# Side-chain swaps in a minibinder against a bacterial Se/S carrier-like protein

The target was a bacterial putative Se/S carrier protein-like domain-containing protein, possibly just one domain of it: MKCVFIFESIHRVMKAEKLLKGKGIKIDLVPVPREISSDCGVAIELSTDSEKEACLLLGENKVSILECYARGPEGRFEKKVEIKI

The starting design was a 92-residue minibinder: GNATADYRIEVDDDGRPFLELIERLPGRRRTFRLFMSARKAADWIDMLRSTYPTRDGTIYFPSEEEAELLGELFIRIAERNPDAELEVDAAN

The two are predicted to dock like this:
């Protein structure tokens, strides 16, 4: 299972990627899925197993995640609880 | 602001597809060639079109900092995608 973090800017994505990589959390940089509306077209994809750790790390470093989406059983995205860090 | 970039999908002599980004900044030029499937390249082109003001494949950056950031993004994409390969060529 995968989830996708949406950020407000590419600058935020790049900082998040560096932090997550530095912590050893496996992530991928992906284009924001078409069904998701975003001002920033780049997102971070990671395992749902890593979501909580990733959110905590980014929050500790003041990198805000605008939205988090999970890919459902049939590949559709479902918006998760709004994250305010 | 005189920073622009052109992008397109190309194929090398061996038939390998790549996404090409040519950035033009005052006094210098950088070319990024990101080798990946044509499908993945098309997805990244859609991202570029949705994220940056473009005209016929040309990005007009609001600042040189934004151009530098996009170049860095291409580097990070290659680092995080083991099936991708990046070539960078820089000139004055």

The site combined a hydrophobic patch on the target (I10, M14, L29, V30, P31 and V42) with charged residues, including E17, K21 and R34. The binder met it with two helices, the first facing mostly strands and loops, the second reaching the target's helical residues. Every structure and change in binding here was predicted, and none was measured. Each step was made on the current lead, the best design up to that point, and compared with it.

## Step 1: W44M

Binder W44, in the first helix, lay against target L29, V30, P31 and V42. Compared with the starting design, W44M produced far looser predicted binding.

The variant could not be placed reliably on the target and was dropped. Methionine is hydrophobic, but its thin, flexible chain probably could not cover the same surface as a broad indole ring.

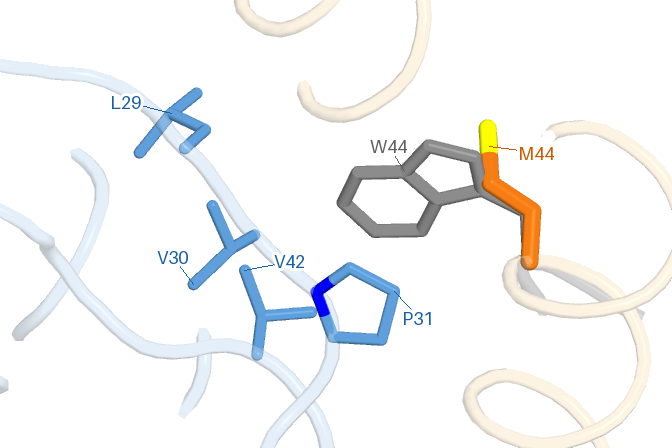
W44M overlaid on the earlier pose, with the old side chain gray, the new one orange, and target L29, V30, P31 and V42 blue. Dashes in these pictures mark polar contacts in a single prediction; the discussion ignores those that don't recur across predictions.

## Step 2: R49E

Binder R49, also in the first helix, had no consistent partner on the target. Following R49E, the binder was predicted to bind more tightly, and this became the current lead.

E49 had no regular partner either. Elsewhere, binder R76 no longer sat near the like charge of target K18. The charge reversal may have helped indirectly, but the contacts did not establish how.

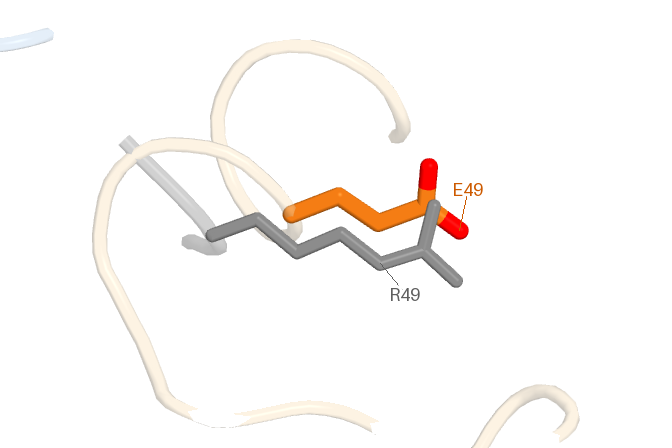
R49E, with no target residue near enough to be drawn.

## Step 3: W44V

This swap put valine in place of the tryptophan covering target L29, V30, P31 and V42. The computed consequence was that binding worsened greatly, so W44 stayed.

No dependable bound arrangement emerged. Valine is short and branches close to the backbone, so it likely left much of the patch uncovered while also suiting the helix poorly.

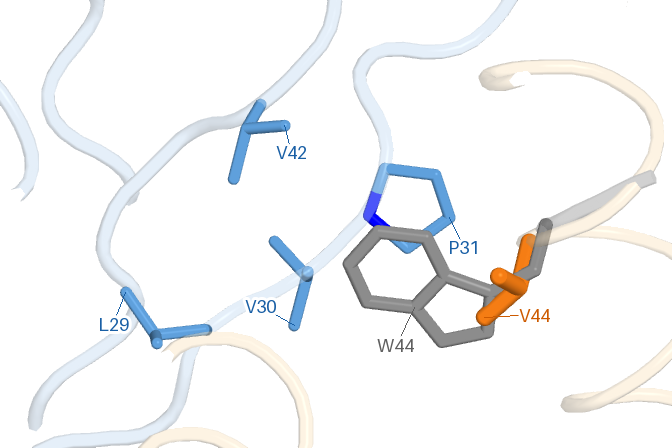
W44V overlaid on the earlier pose, beside target L29, V30, P31 and V42.

## Step 4: R76K

Binder R76, in the second helix, rested on target M14, hydrogen-bonded to its backbone and formed a salt bridge with target E17. Against the current lead, R76K gave looser modelled binding and was set aside.

K76 touched both residues and kept the salt bridge, but it lacked the backbone hydrogen bond and sat near positively charged target K21. Arginine's reach and extra hydrogen-bond donors apparently offered something beyond charge.

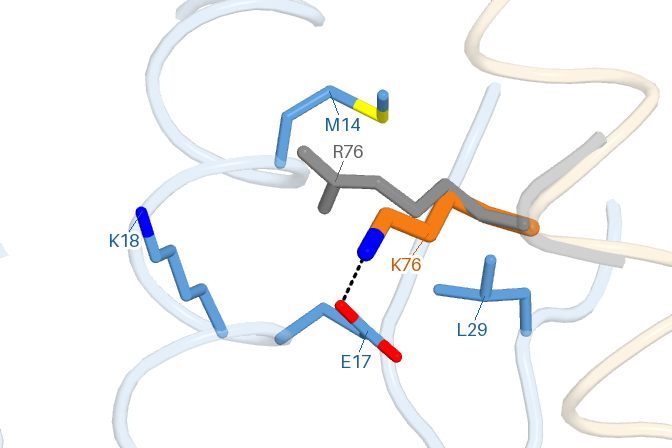
R76K with target M14, E17, K18 and L29.

## Step 5: M47L

Binder M47, in the first helix, nestled against target P31, G41 and V42. After M47L, the binder was expected to bind far less tightly, and methionine was retained.

The variant's position was too uncertain to read contacts from. Leucine is similarly sized and hydrophobic, which suggests a problem of shape: an unbranched chain may bend into a space that a forked one cannot.

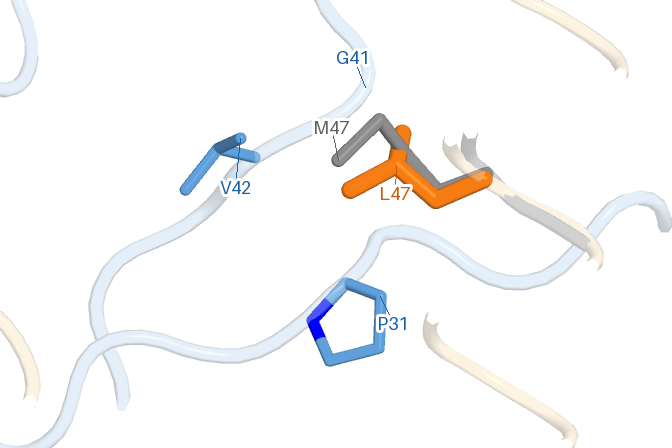
M47L overlaid on the earlier pose, with target P31, G41 and V42.

## Step 6: L69W

Binder L69, in the second helix, contacted target I10 and H11. For L69W, the prediction was that binding worsened sharply, leaving the current lead unchanged.

There was no trustworthy model of this complex. A plausible explanation is that tryptophan was too bulky to fit between the binder and the target's helix.

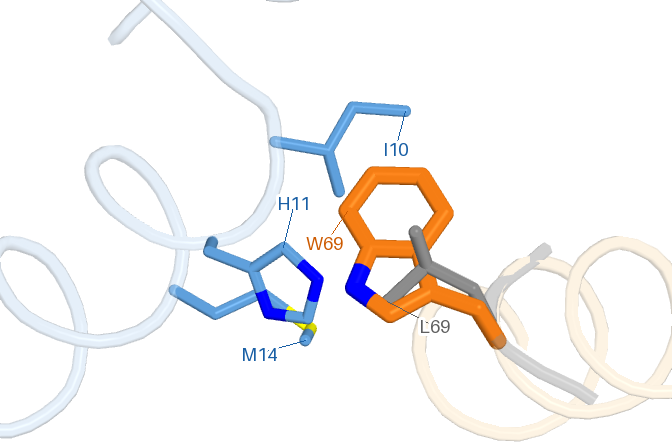
L69W overlaid on the earlier pose, with target I10, H11 and M14.

## Step 7: R80N

Binder R80, in the second helix, touched target E17, I27 and L29. It formed a salt bridge with E17 and a hydrogen bond to the I27 backbone, while lying near the like charge of target K21. Relative to the current lead, R80N produced tighter predicted binding and was carried forward with R49E.

N80 hydrogen-bonded to target E17 and lay against K21 and I27. A compact, neutral, polar group may suit this spot between opposite charges well enough to outweigh a lost salt bridge.

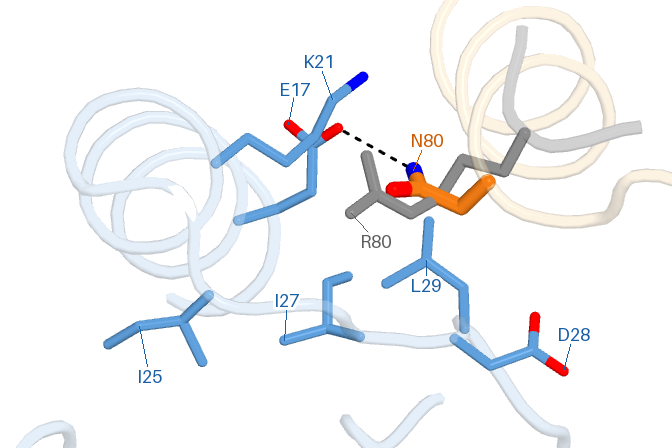
R80N with target E17, K21, I25, I27, D28 and L29.

## Step 8: W44V/E79Y

Binder W44 covered target L29, V30, P31 and V42, while binder E79, in the second helix, formed a salt bridge with target K21 near the like charge of E17. Following W44V/E79Y, the binder was predicted to hold the target far less tightly, and neither swap was kept.

The pair yielded no reliable placement. W44V had already done comparable damage alone, so it could account for the result, leaving the effect of E79Y unknown.

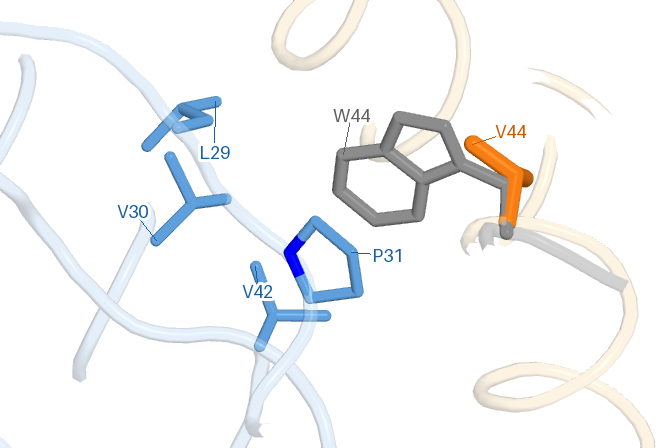
W44V from the double swap, overlaid on the earlier pose, with target L29, V30, P31 and V42.

## Step 9: W44L

Here leucine replaced the binder's indole over target L29, V30, P31 and V42. The modelled effect was much weaker binding, and the swap was discarded.

How this variant would sit remained unresolved. Leucine favors helices, so its failure suggests that lost surface coverage mattered more at this position than helix stability.

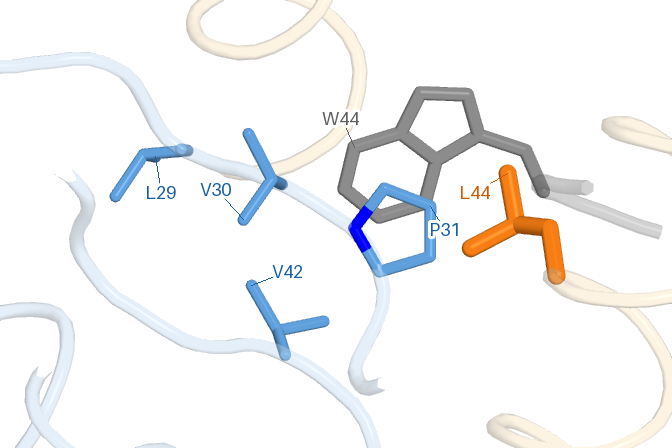
W44L with target L29, V30, P31 and V42.

## Step 10: W44F

This step exchanged one aromatic for another where binder W44 met target L29, V30, P31 and V42. Compared with the current lead, W44F gave far looser computed binding and was not adopted.

Of those target residues, F44 reached only P31, and binder N80 also stopped resting against target K21. Aromatic character alone seemed insufficient without the span of tryptophan's fused rings.

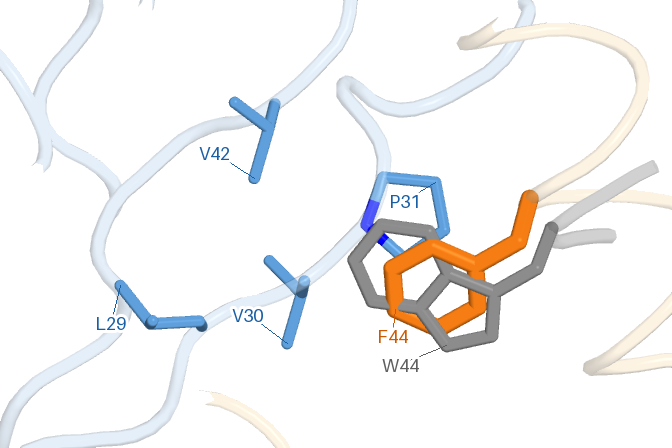
W44F with target L29, V30, P31 and V42.

## Step 11: N80F

Binder N80 hydrogen-bonded to target E17 and touched K21 and I27. With N80F, the binder was expected to bind much less tightly, so asparagine remained.

No convincing complex was obtained. Phenylalanine cannot replace the amide's hydrogen bond, and its large nonpolar ring probably fitted badly among charged neighbors.

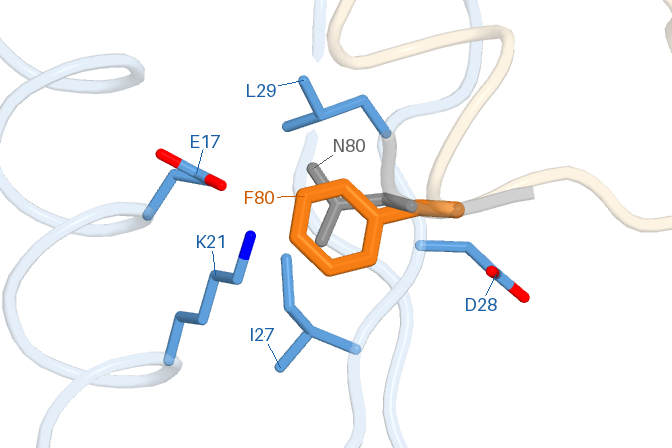
N80F with target E17, K21, I27, D28 and L29.

## Step 12: I77L

Binder I77, in the second helix, leaned on target L29. The predicted consequence of I77L was that binding worsened, and isoleucine stayed.

L77 still met target L29, but binder N80 lost its contact with target I27. Moving the branch point may have shifted how this end of the helix settled.

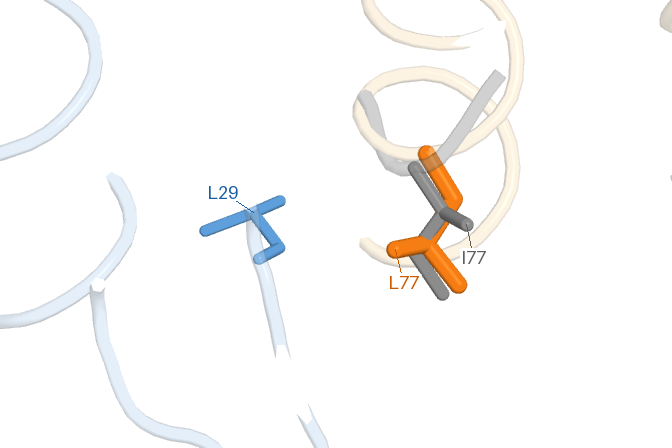
I77L with target L29.

## Step 13: L73I/N81D

Binder L73, in the second helix, sat against target M14 and V42, and binder N81, in the following loop, only grazed target D28. Together, L73I/N81D produced tighter modelled binding than the current lead, and both swaps were carried forward.

I73 contacted target I10 and V42, while D81 still just brushed D28. Binder M47 gained contact with target P31, binder S50 with target R34, and binder N80 added a hydrogen bond to target K21. In exchange, binder M47 left target V42, binder L69 left target M14, and binder R76 lost its hydrogen bond to the M14 backbone. This looked like a small resettling of the whole interface, for which neither swap could be credited separately.

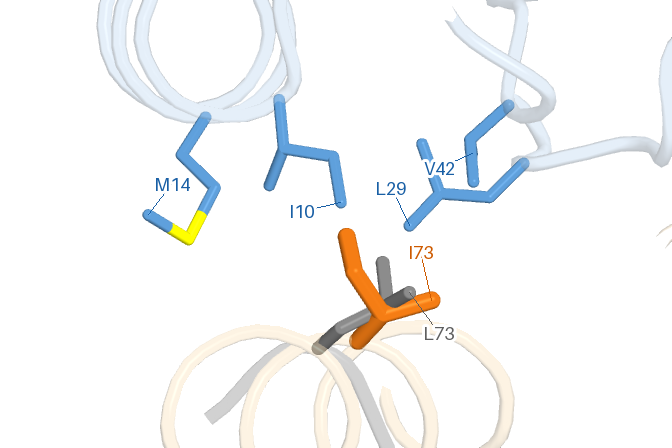
L73I with target I10, M14, L29 and V42.

## Step 14: D46F/E79Q

Binder D46, in the first helix, formed a salt bridge with target R34, and binder E79 formed one with target K21 while lying near E17. After D46F/E79Q, the binder was predicted to bind less tightly, and the pair was dropped.

F46 lay against target R34, and Q79 only skimmed E17 and K21. Binder L69, I73 and R76 recovered their earlier interactions with target M14, while binder S50 lost target R34. Giving up both salt bridges probably outweighed the added packing, though each swap's share was unclear.

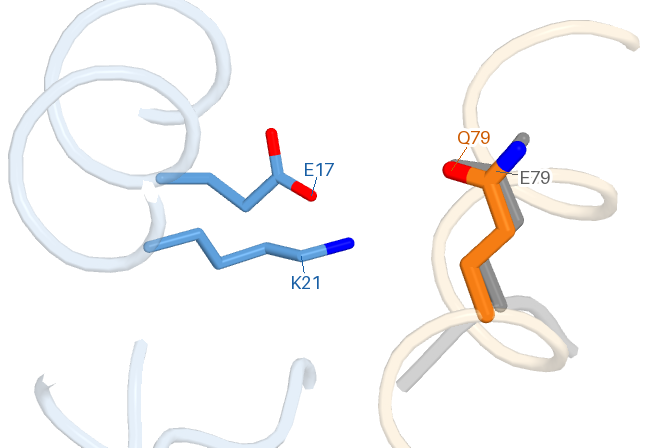
E79Q with target E17 and K21.

## Step 15: S50D

Binder S50, in the first helix, touched target R34. For S50D, the computed result was weaker binding, so serine was kept.

D50 maintained that contact and added a salt bridge to R34. Binder D46 also gained packing against R34, as did binder I73 against target M14. These gains did not explain the result. Aspartate's poor fit to helices or repulsion from nearby D46 might have offset them.

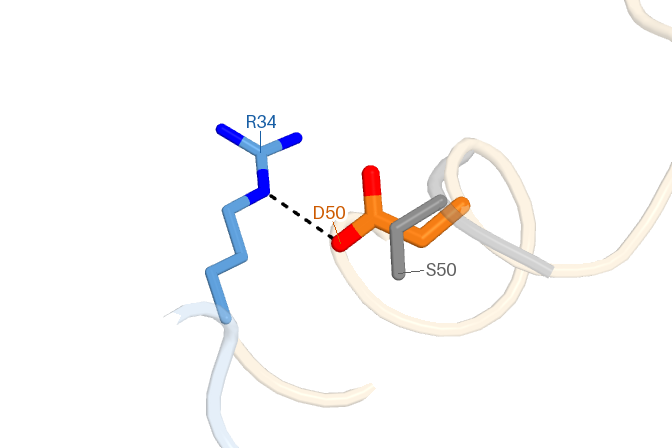
S50D with target R34.

## Step 16: W44F

Phenylalanine was tried again, now with L73I/N81D present and binder W44 still spanning target L29, V30, P31 and V42. Against this lead, W44F produced far looser predicted binding and was rejected.

F44 again held only target P31. Binder S50 also lost target R34, and binder R76 no longer lay against target E17. The resettled interface apparently needed the larger ring too.

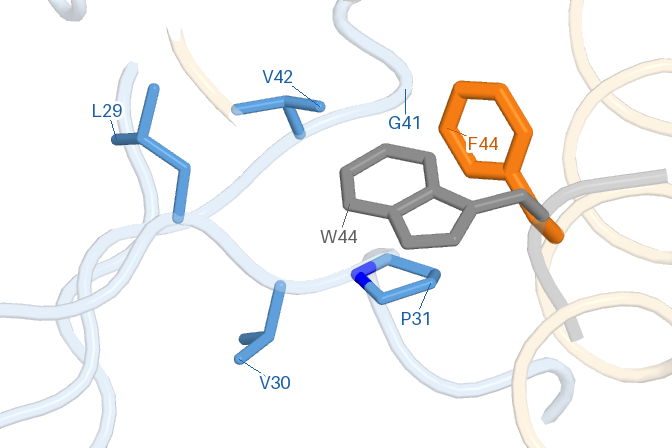
W44F with target L29, V30, P31, G41 and V42.

## Step 17: T51I

Binder T51, in the first helix, made only glancing contact with target G41 in the current lead. Following T51I, the binder was expected to bind about as tightly as before, and the swap was not carried forward.

I51 rested on target C40 and G41, and binder L69 and I73 both gained contact with target M14. The extra packing brought no clear benefit, perhaps because a polar side chain suited this target loop equally well.

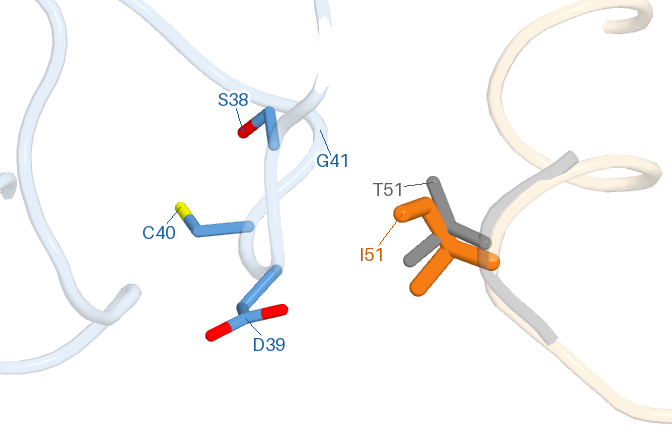
T51I with target S38, D39, C40 and G41.

## Step 18: N80R

Binder N80 now hydrogen-bonded to target E17 and K21 and lay against K21 and I27. When N80R restored the starting residue, predicted binding worsened, so asparagine stayed.

R80 touched target I27, hydrogen-bonded to its backbone and formed a salt bridge with D28, but did not bond to E17 or K21. Binder R76 regained its hydrogen bond to the target M14 backbone and lost packing against E17, and binder E79 was no longer close to E17. As in step 7, the short amide seemed the better match for this mixed-charge surface.

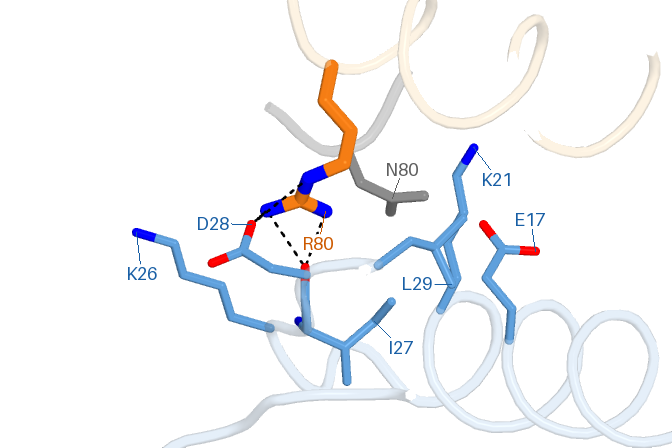
N80R with target E17, K21, K26, I27, D28 and L29.

## The best design: R49E/L73I/R80N/N81D

The lead from step 13 was the best overall, with a confidently modelled interface and far better predicted binding than the start.

Its sequence was: GNATADYRIEVDDDGRPFLELIERLPGRRRTFRLFMSARKAADWIDMLESTYPTRDGTIYFPSEEEAELLGEIFIRIAENDPDAELEVDAAN

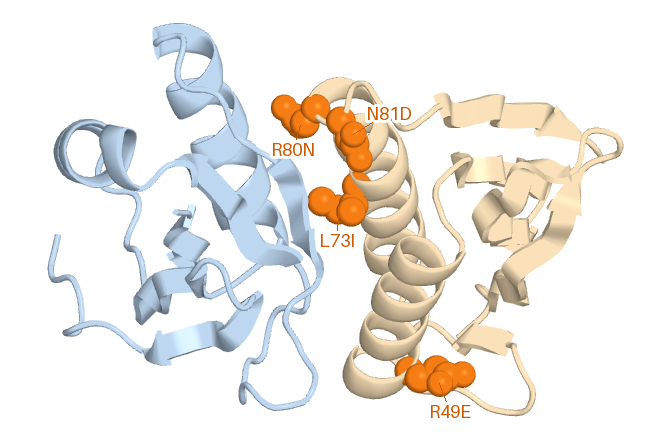
The whole final complex, with the target pale blue, the binder pale orange and the side chains changed by R49E/L73I/R80N/N81D as orange spheres.

## What this target wants from a binder

Above all, the predictions favored tryptophan at binder position 44, spread across target L29, V30, P31 and V42. Methionine, valine, leucine and phenylalanine all fell far short. The surrounding hydrophobic positions were also sensitive to shape: the binder did better with methionine than leucine at 47, leucine than tryptophan at 69, and isoleucine than leucine at 77.

At the polar edge, the predictions favored binder R76 against target M14 and E17, and a small neutral amide, binder N80, between target E17 and K21. They supported keeping binder D46 and E79 opposite target R34 and K21, although neither was changed alone. Binder I73 and D81 likewise earned their place only as a pair, and E49 helped without a lasting target contact.

The changes to avoid in the binder were a smaller residue at 44, tryptophan's bulk at 69, lysine at 76, arginine or phenylalanine at 80, and aspartate at 50. An added salt bridge or extra packing did not by itself improve predicted binding against this target.